A binder for this site has to solve two chemical problems at once. The target, the BRCT domain of DNA ligase 4 from Yarrowia lipolytica, presents a loop rich in polar groups beside helices with exposed hydrophobic side chains. Both the structures and the effects on binding described here are computed, not measured.

Target sequence: RPTSVFKATSFAVLSDMSSPRYMSKAAVENLIKKHGGTVFQTVEGPHTIPVADTRTIKVQALTKRVHGVDVIRPNWLLDCINEEKLVALEPRNL

Starting antibody Fv: VH: QVQLQQSGSEMARPGASVKLPCKASGDTSLTKWFHWVKQRHGHGPEWIGNILPLVEIINYAEKFKNKVTLTVDRSSRTVYMHLSRLTSEDSAVYYCTRADYDDIAAYWGQGTSLTVSS VL: DILMTQTPLSLPVSLGDQASISCRSSQNLVGSDGTIYLEWYLQRPGQSPKLLIYKASNRASGVPDRFSGSGSGTDFTLKISRVEAEDLGIYYCFQALQYPATFGGGTKLEIK

In silico complex, binder last:
């Protein structure tokens, strides 16, 4: 069932892996929207959470441009939905 | 740390349908991919499809798309594979698997042996 | 679909021998992230397959260090430095780079 767990939270999905191991970019974006979040195509500032399963070219470019930025794996989104709240980041989410 | 419980044997007649359970126990099992694999006697395994149970994202290999339906009962932590319009070619062992972070099938059920015969 | 071709089909050995099993994919298995989407599984007689190696070279939890995986691109190798009786069975390589995921045809490791 849809929740509002990502209400007032903005994301940018920086990976598109169409494989049996990962959700696609579109699937991740739809999941975020379904649960109340806002999706941008780029990191718009410090309030936009970058999301990627792997260190793609876009991720590498972002981490070179923005020192110290954490890129969150989609498994964190699943953890938040499962708990119906934003949960603390764990190493497996990065 | 995760166990996947499957039924041991199932029998069916041609033309029927069957629903194969895969019950998971353990923490966070609904947030990981479950995969299904077919293995006919004397053959190698074939990947059928997967489901991400918490959010019900489902993918099928093209050859199984019109044969298989994956569902989940989240309250019982059970993933189901529905097989329809059974033929003798559907006789096989069917495995469910659950991914960990960096693999497809860290955990395997014991398999369900399906026999389709008149 | 990515075709996974294993050689040999049968590999007879004596206990204590080194064994080497090859897998060739019809397409490069290195993703855009540099990760190698190749896994190895062992199916002992009468049992479910068991994950041995993921990402071409990483041993799964509980897998002895006599198992090692190597290779990149389209050519991969699984080596067993000293075969033990529990290592007998059929070995499968497997790709998860793209849909559908696919297995190799298998290599049976058996006693001479």
């Amino acid at each position: 069932r849809p929740t509002s767990v990502f209400k007032a939270t903005s994301f940018a999905v920086l990976s598109d892996m169409s494989s049996p191991r990962y959700m696609s970019k579109a699937a991740v974006e739809n999941l975020i929207k379904k649960h109340g979040g806002t999706v941008f195509q780029t990191v718009e500032g410090p309030h936009t959470i970058p999301v990627a399963d792997t260190r793609t070219i876009k991720v590498q470019a972002l981490t070179k441009r923005v020192h110290g930025v954490d890129v969150i794996r989609p498994n964190w989104l699943l953890d938040c939905i499962n708990e119906e709240k934003l949960v603390a980041l764990e190493p497996r989410n990065l | 740390q995760v166990q996947l419980q499957q039924s041991g044997s199932e029998m069916a007649r041609p033309g029927a349908s069957v629903k194969l359970p895969c019950k998971a126990s353990g923490d966070t099992s609904l947030t990981k991919w479950f995969h299904w694999v077919k293995q006919r006697h004397g053959h190698g395994p074939e990947w059928i499809g997967n489901i991400l149970p918490l959010v019900e994202i489902i993918n099928y290999a093209e050859k199984f798309k019109n044969k298989v339906t994956l569902t989940v009962d989240r309250s019982s932590r059970t993933v189901y594979m529905h097989l329809s319009r059974l033929t003798s070619e559907d006789s096989a062992v069917y495995y469910c698997t659950r991914a960990d972070y960096d693999d497809i099938a860290a955990y395997w059920g014991q398999g369900t042996s399906l026999t389709v015969s008149s | 679909d990515i075709l996974m071709t294993q050689t040999p089909l049968s590999l007879p050995v004596s206990l204590g021998d080194q064994a080497s099993i090859s897998c060739r994919s019809s397409q490069n298995l290195v993703g855009s992230d540099g990760t190698i989407y190749l896994e190895w599984y062992l199916q002992r007689p009468g049992q479910s397959p068991k994950l041995l190696i993921y990402k071409a070279s990483n041993r799964a939890s509980g897998v002895p260090d006599r198992f090692s995986g190597s290779g990149s691109g389209t050519d991969f190798t699984l080596k067993i430095s000293r075969v033990e009786a529990e290592d007998l069975g059929i070995y499968y390589c497997f790709q998860a780079l793209q849909y559908p995921a696919t297995f190799g045809g298998g290599t049976k490791l058996e006693i001479k």

Numbering runs sequentially along each chain, with no antibody scheme applied.

Problem: Heavy-chain L52, in CDR-H2, packs against target M23 and L78, while light-chain E39, in CDR-L1, has no steady contact. What do L52E and E39L do together?

Solution: The variant is predicted to bind far worse. Heavy-chain E52 keeps L78 but loses M23, light-chain L39 finds no steady partner, and heavy-chain H35 leaves target P20. A carboxylate on a hydrophobic patch is a plausible cause, though either mutation could contribute.

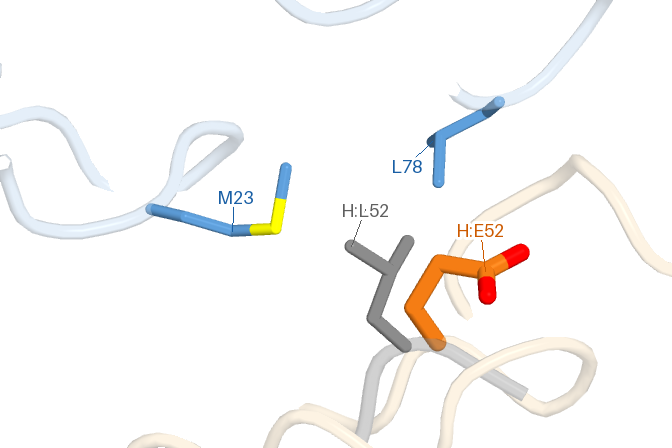
Heavy-chain L52E with target M23 and L78; in the close-ups, old side chains are gray, new ones orange and target residues blue. Dashes in these pictures mark polar contacts in a single prediction; some don't hold up in repeat predictions, and the text doesn't count them.

Problem: In heavy-chain CDR-H2, N50 hydrogen-bonds to the backbone of target P20, and I57 rests on target M23. How does N50S with I57V fare?

Solution: It is much less likely to bind, by the model, which cannot place it with confidence. Both side chains shrink and may fall short of their partners.

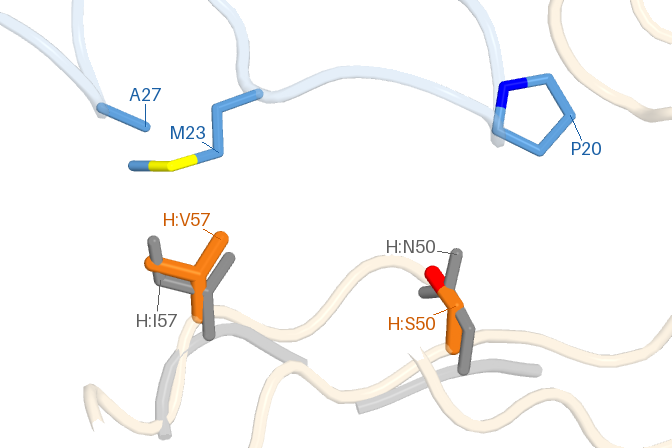
Heavy-chain N50S and I57V with target P20, M23 and A27.

Problem: Heavy-chain L54, in CDR-H2, lies against target L78, I81 and N82. What is the effect of L54N?

Solution: It is predicted to be deleterious. The asparagine hydrogen-bonds to the backbone of L78, but the packing disappears, as does a backbone hydrogen bond from heavy-chain D102 to target R21. The new bond apparently cannot repay these losses.

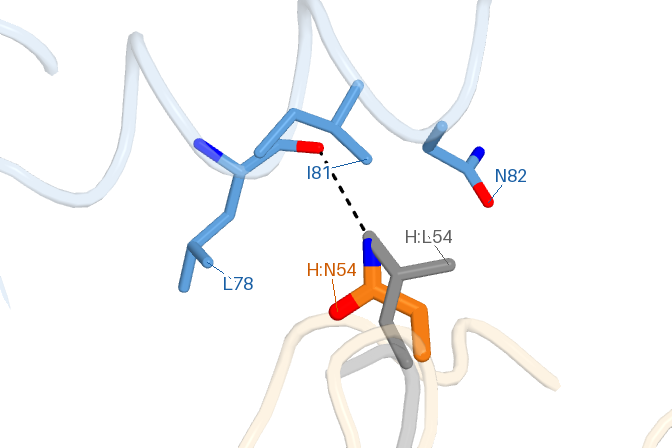
Heavy-chain L54N with target L78, I81 and N82.

Problem: What if heavy-chain L52, against target M23 and L78, is changed alone, as L52P?

Solution: This is a far poorer predicted binder, with no reliable pose. Proline has less reach and restricts the backbone, so it may distort CDR-H2.

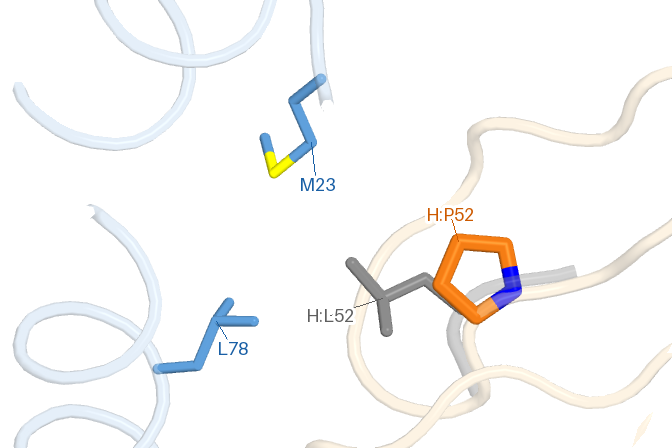
Heavy-chain L52P with target M23 and L78.

Problem: Light-chain T35, in CDR-L1, makes no steady contact. What does T35I do?

Solution: The variant is predicted to bind better and becomes the best design so far. The isoleucine only grazes target T54, while heavy-chain W47 replaces light-chain A101 against target P20. These contacts do not clearly explain the gain.

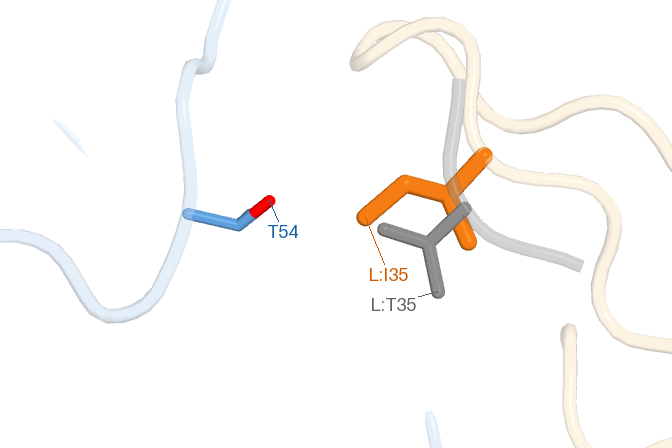
Light-chain T35I with target T54.

Problem: In light-chain CDR-L3, L97 brushes target residues M17 to P20, and Q98 brushes S18 to P20. How does L97E with Q98W compare?

Solution: It is expected to be a much weaker binder. Light-chain E97 makes a backbone hydrogen bond to target S19, but W98 makes little contact. Heavy-chain W33 loses target Y22, and light-chain S32 and D33 lose target I57 and T54, respectively. The added charge or bulk may shift the neighboring loops.

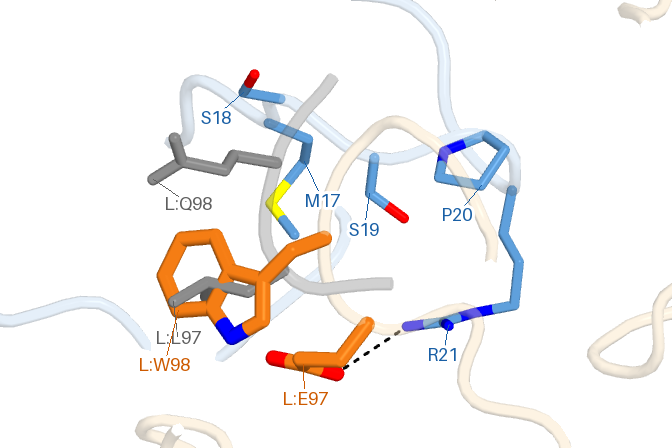
Light-chain L97E and Q98W with target residues M17 to R21.

Problem: Light-chain Y37, in CDR-L1, packs against target M17, R21 and Y22 and hydrogen-bonds to Y22. What follows from Y37F?

Solution: Predicted binding is worse. The ring keeps its packing partners, but the hydrogen bond is gone. Other contacts shift too, yet the missing hydroxyl is the simplest explanation.

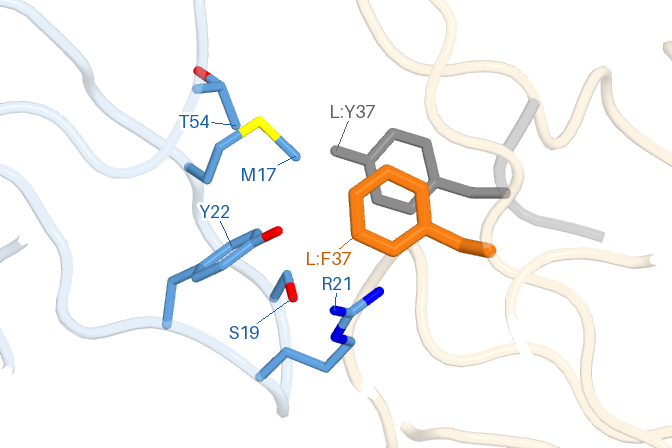
Light-chain Y37F with target M17, S19, R21, Y22 and T54.

Problem: Light-chain A96, in CDR-L3, touches target R21 and bonds through its backbone to target S19. What happens when A96R joins heavy-chain N50S, at the position bonded to target P20?

Solution: The pair is predicted to be strongly deleterious. Heavy-chain S50 has no steady contact, light-chain R96 merely skims target P20 and Y22, and CDR-L1 loses its hold on target M17, T54 and I57. Arginine may crowd or repel R21, but its share of the loss is unknown.

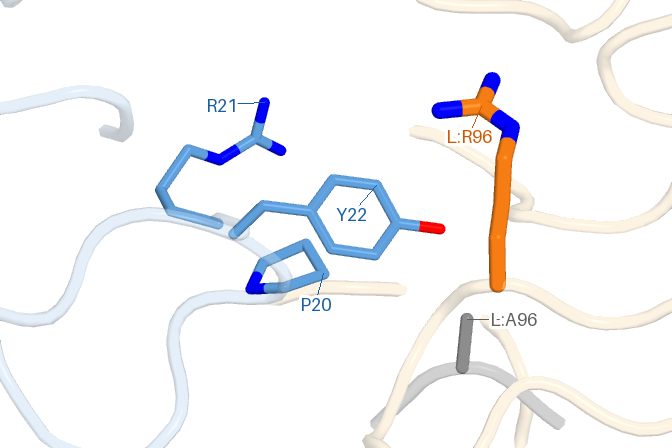
Light-chain A96R with target P20, R21 and Y22.

Problem: Heavy-chain N50 hydrogen-bonds to the backbone of target P20. What does N50S do by itself?

Solution: The variant is predicted to bind far worse, and its placement is uncertain. Serine is probably too short to make that bond. This mutation could account for both earlier results that include it.

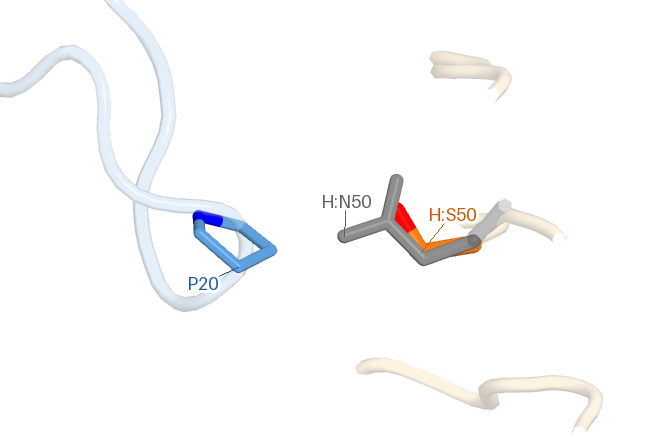
Heavy-chain N50S with target P20.

Problem: Heavy-chain L52 contacts target M23 and L78, and heavy-chain V55 contacts target L31 and L78. How do L52F and V55M fare together?

Solution: The model rates binding as far less likely and settles on no trustworthy pose. Both replacements are hydrophobic but larger, so one or both may overfill the space against the helices.

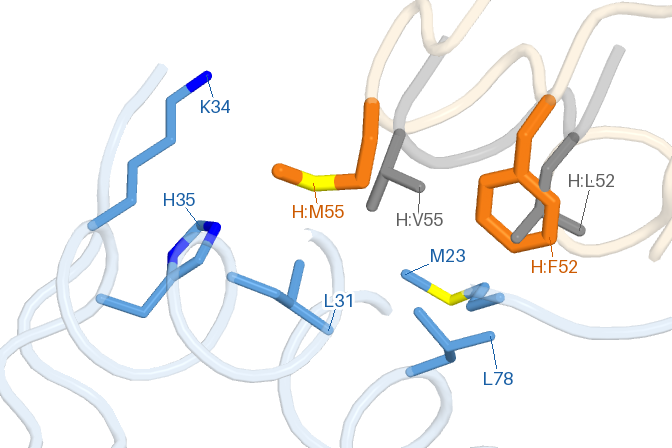
Heavy-chain L52F and V55M with target M23, L31, K34, H35 and L78.

Problem: Light-chain E39 has no steady target contact in the best design so far. What does E39D change?

Solution: It is predicted to be neutral and is not kept. The aspartate forms a salt bridge with target R21, and light-chain Y99 gains a bond to the backbone of target S19. The cost of stripping water from the charges may offset the attraction.

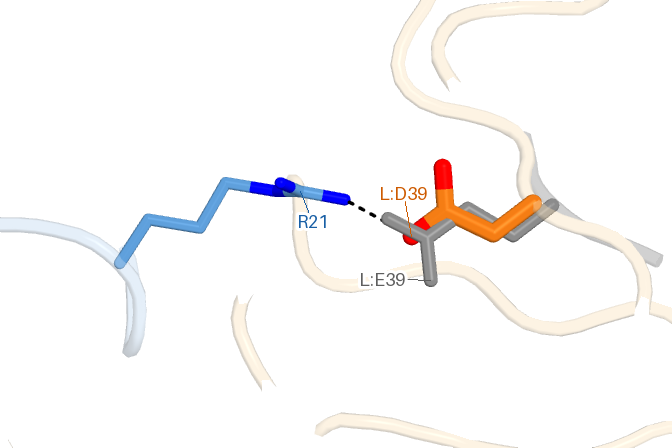
Light-chain E39D with target R21.

Problem: Heavy-chain Y101, in CDR-H3, initially touches target R92 but by now has no steady contact. What is the effect of Y101E?

Solution: The variant is expected to be a stronger binder and becomes the best design so far. The glutamate only just reaches target R73. Light-chain D33 gains target T56 and light-chain Y99 makes a backbone-to-backbone bond with target S18, while light-chain S32 loses target I57. Attraction to nearby arginines may help, although no salt bridge appears.

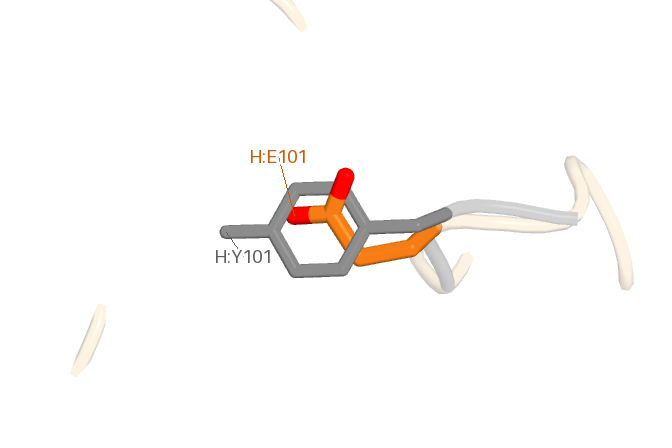
Heavy-chain Y101E, with no target residue near enough to be drawn.

Problem: Heavy-chain W33, in CDR-H1, packs against target Y22 and M23 and hydrogen-bonds to the backbone of target R21. How does W33Y compare?

Solution: Predicted binding is about the same, so tryptophan stays. Tyrosine loses the hydrogen bond but lies against R21, Y22 and M23, suggesting that aromatic packing matters more here than that bond.

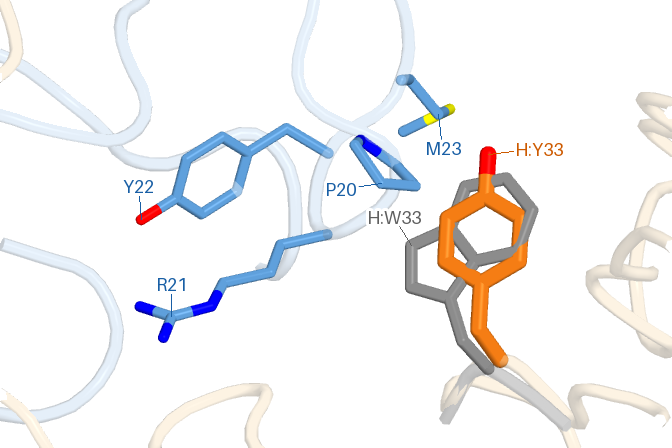
Heavy-chain W33Y with target P20, R21, Y22 and M23.

Problem: Light-chain Y99, in CDR-L3, bonds backbone to backbone with target S18. What does Y99D do?

Solution: The variant is about as likely to bind, by the model, and is set aside. The aspartate sits loosely by target S18 and P20. Elsewhere, gains such as a backbone bond from heavy-chain D103 to target R21 may balance losses such as the contact of light-chain D33 with target T56.

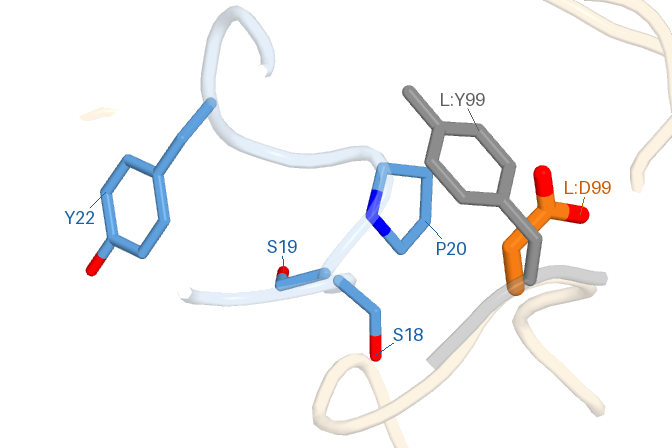
Light-chain Y99D with target S18, S19, P20 and Y22.

Problem: Heavy-chain N50 bonds to target P20, and heavy-chain L52 packs against target M23 and L78. What comes of N50R with L52F?

Solution: The result is a much poorer predicted binder, without a dependable pose. Crowding is a likely cause, but neither mutation is tested alone.

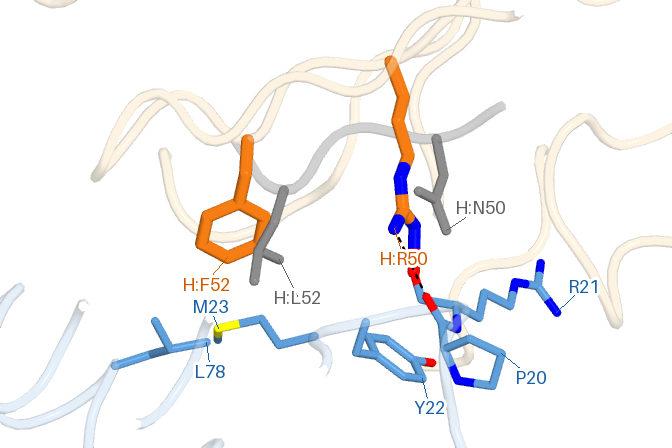
Heavy-chain N50R and L52F with target residues P20 to M23 and L78.

Problem: Heavy-chain L52 sits against target M23 and L78, and heavy-chain E101 grazes target R73. How does L52I with E101D fare?

Solution: The pair is predicted to be beneficial and is kept. Heavy-chain I52 retains both partners, and the backbone of heavy-chain D101 hydrogen-bonds to R73, although light-chain D33 and A96 lose their packing on target T56 and R21, respectively. Size and hydrophobicity are preserved at 52 and charge at 101, which may allow a finer fit. Neither mutation can be credited alone.

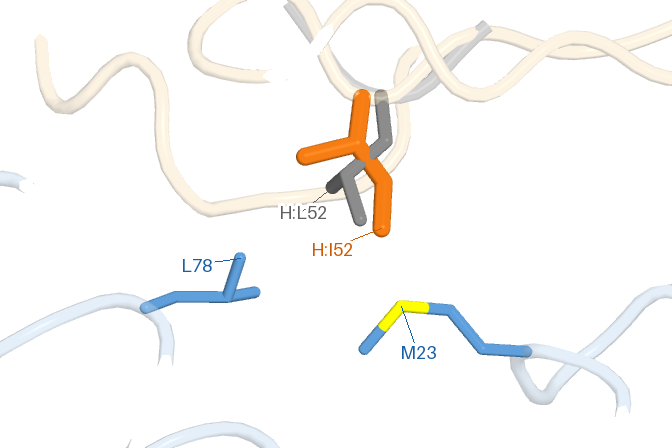
Heavy-chain L52I with target M23 and L78.

This variant is the best overall. It carries light-chain T35I and heavy-chain L52I and Y101D, has a confidently modelled interface, and is predicted to bind far better than the starting design.

Final sequences: VH: QVQLQQSGSEMARPGASVKLPCKASGDTSLTKWFHWVKQRHGHGPEWIGNIIPLVEIINYAEKFKNKVTLTVDRSSRTVYMHLSRLTSEDSAVYYCTRADDDDIAAYWGQGTSLTVSS VL: DILMTQTPLSLPVSLGDQASISCRSSQNLVGSDGIIYLEWYLQRPGQSPKLLIYKASNRASGVPDRFSGSGSGTDFTLKISRVEAEDLGIYYCFQALQYPATFGGGTKLEIK

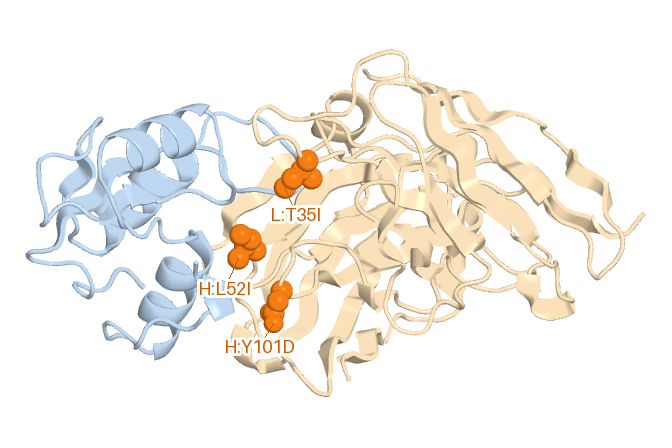
The final complex, with the target pale blue, the binder pale orange and side chains that differ from the start as orange spheres.

Against the target's hydrophobic patch of M23, L31, L78 and I81, the predictions favor moderate aliphatic side chains: isoleucine or leucine at heavy-chain 52, leucine at 54 and valine at 55. Along the target loop from M17 to Y22, they favor asparagine at heavy-chain 50, tryptophan or tyrosine at heavy-chain 33, and tyrosine at light-chain 37.

Acidic residues suit the target's arginines. The predictions favor one at heavy-chain 101, and the final model pairs heavy-chain D103 with target R73 and light-chain E39 with target R21. Isoleucine is preferred at light-chain 35, for unclear reasons, while light-chain 99 tolerates aspartate.

The predictions argue against shortening heavy-chain N50, placing proline or polar groups against the hydrophobic patch, and removing the hydroxyl of light-chain Y37. Added bulk at heavy-chain 50, 52 and 55 or light-chain 96 and 98 also looks unfavorable, though that evidence comes only from paired mutations.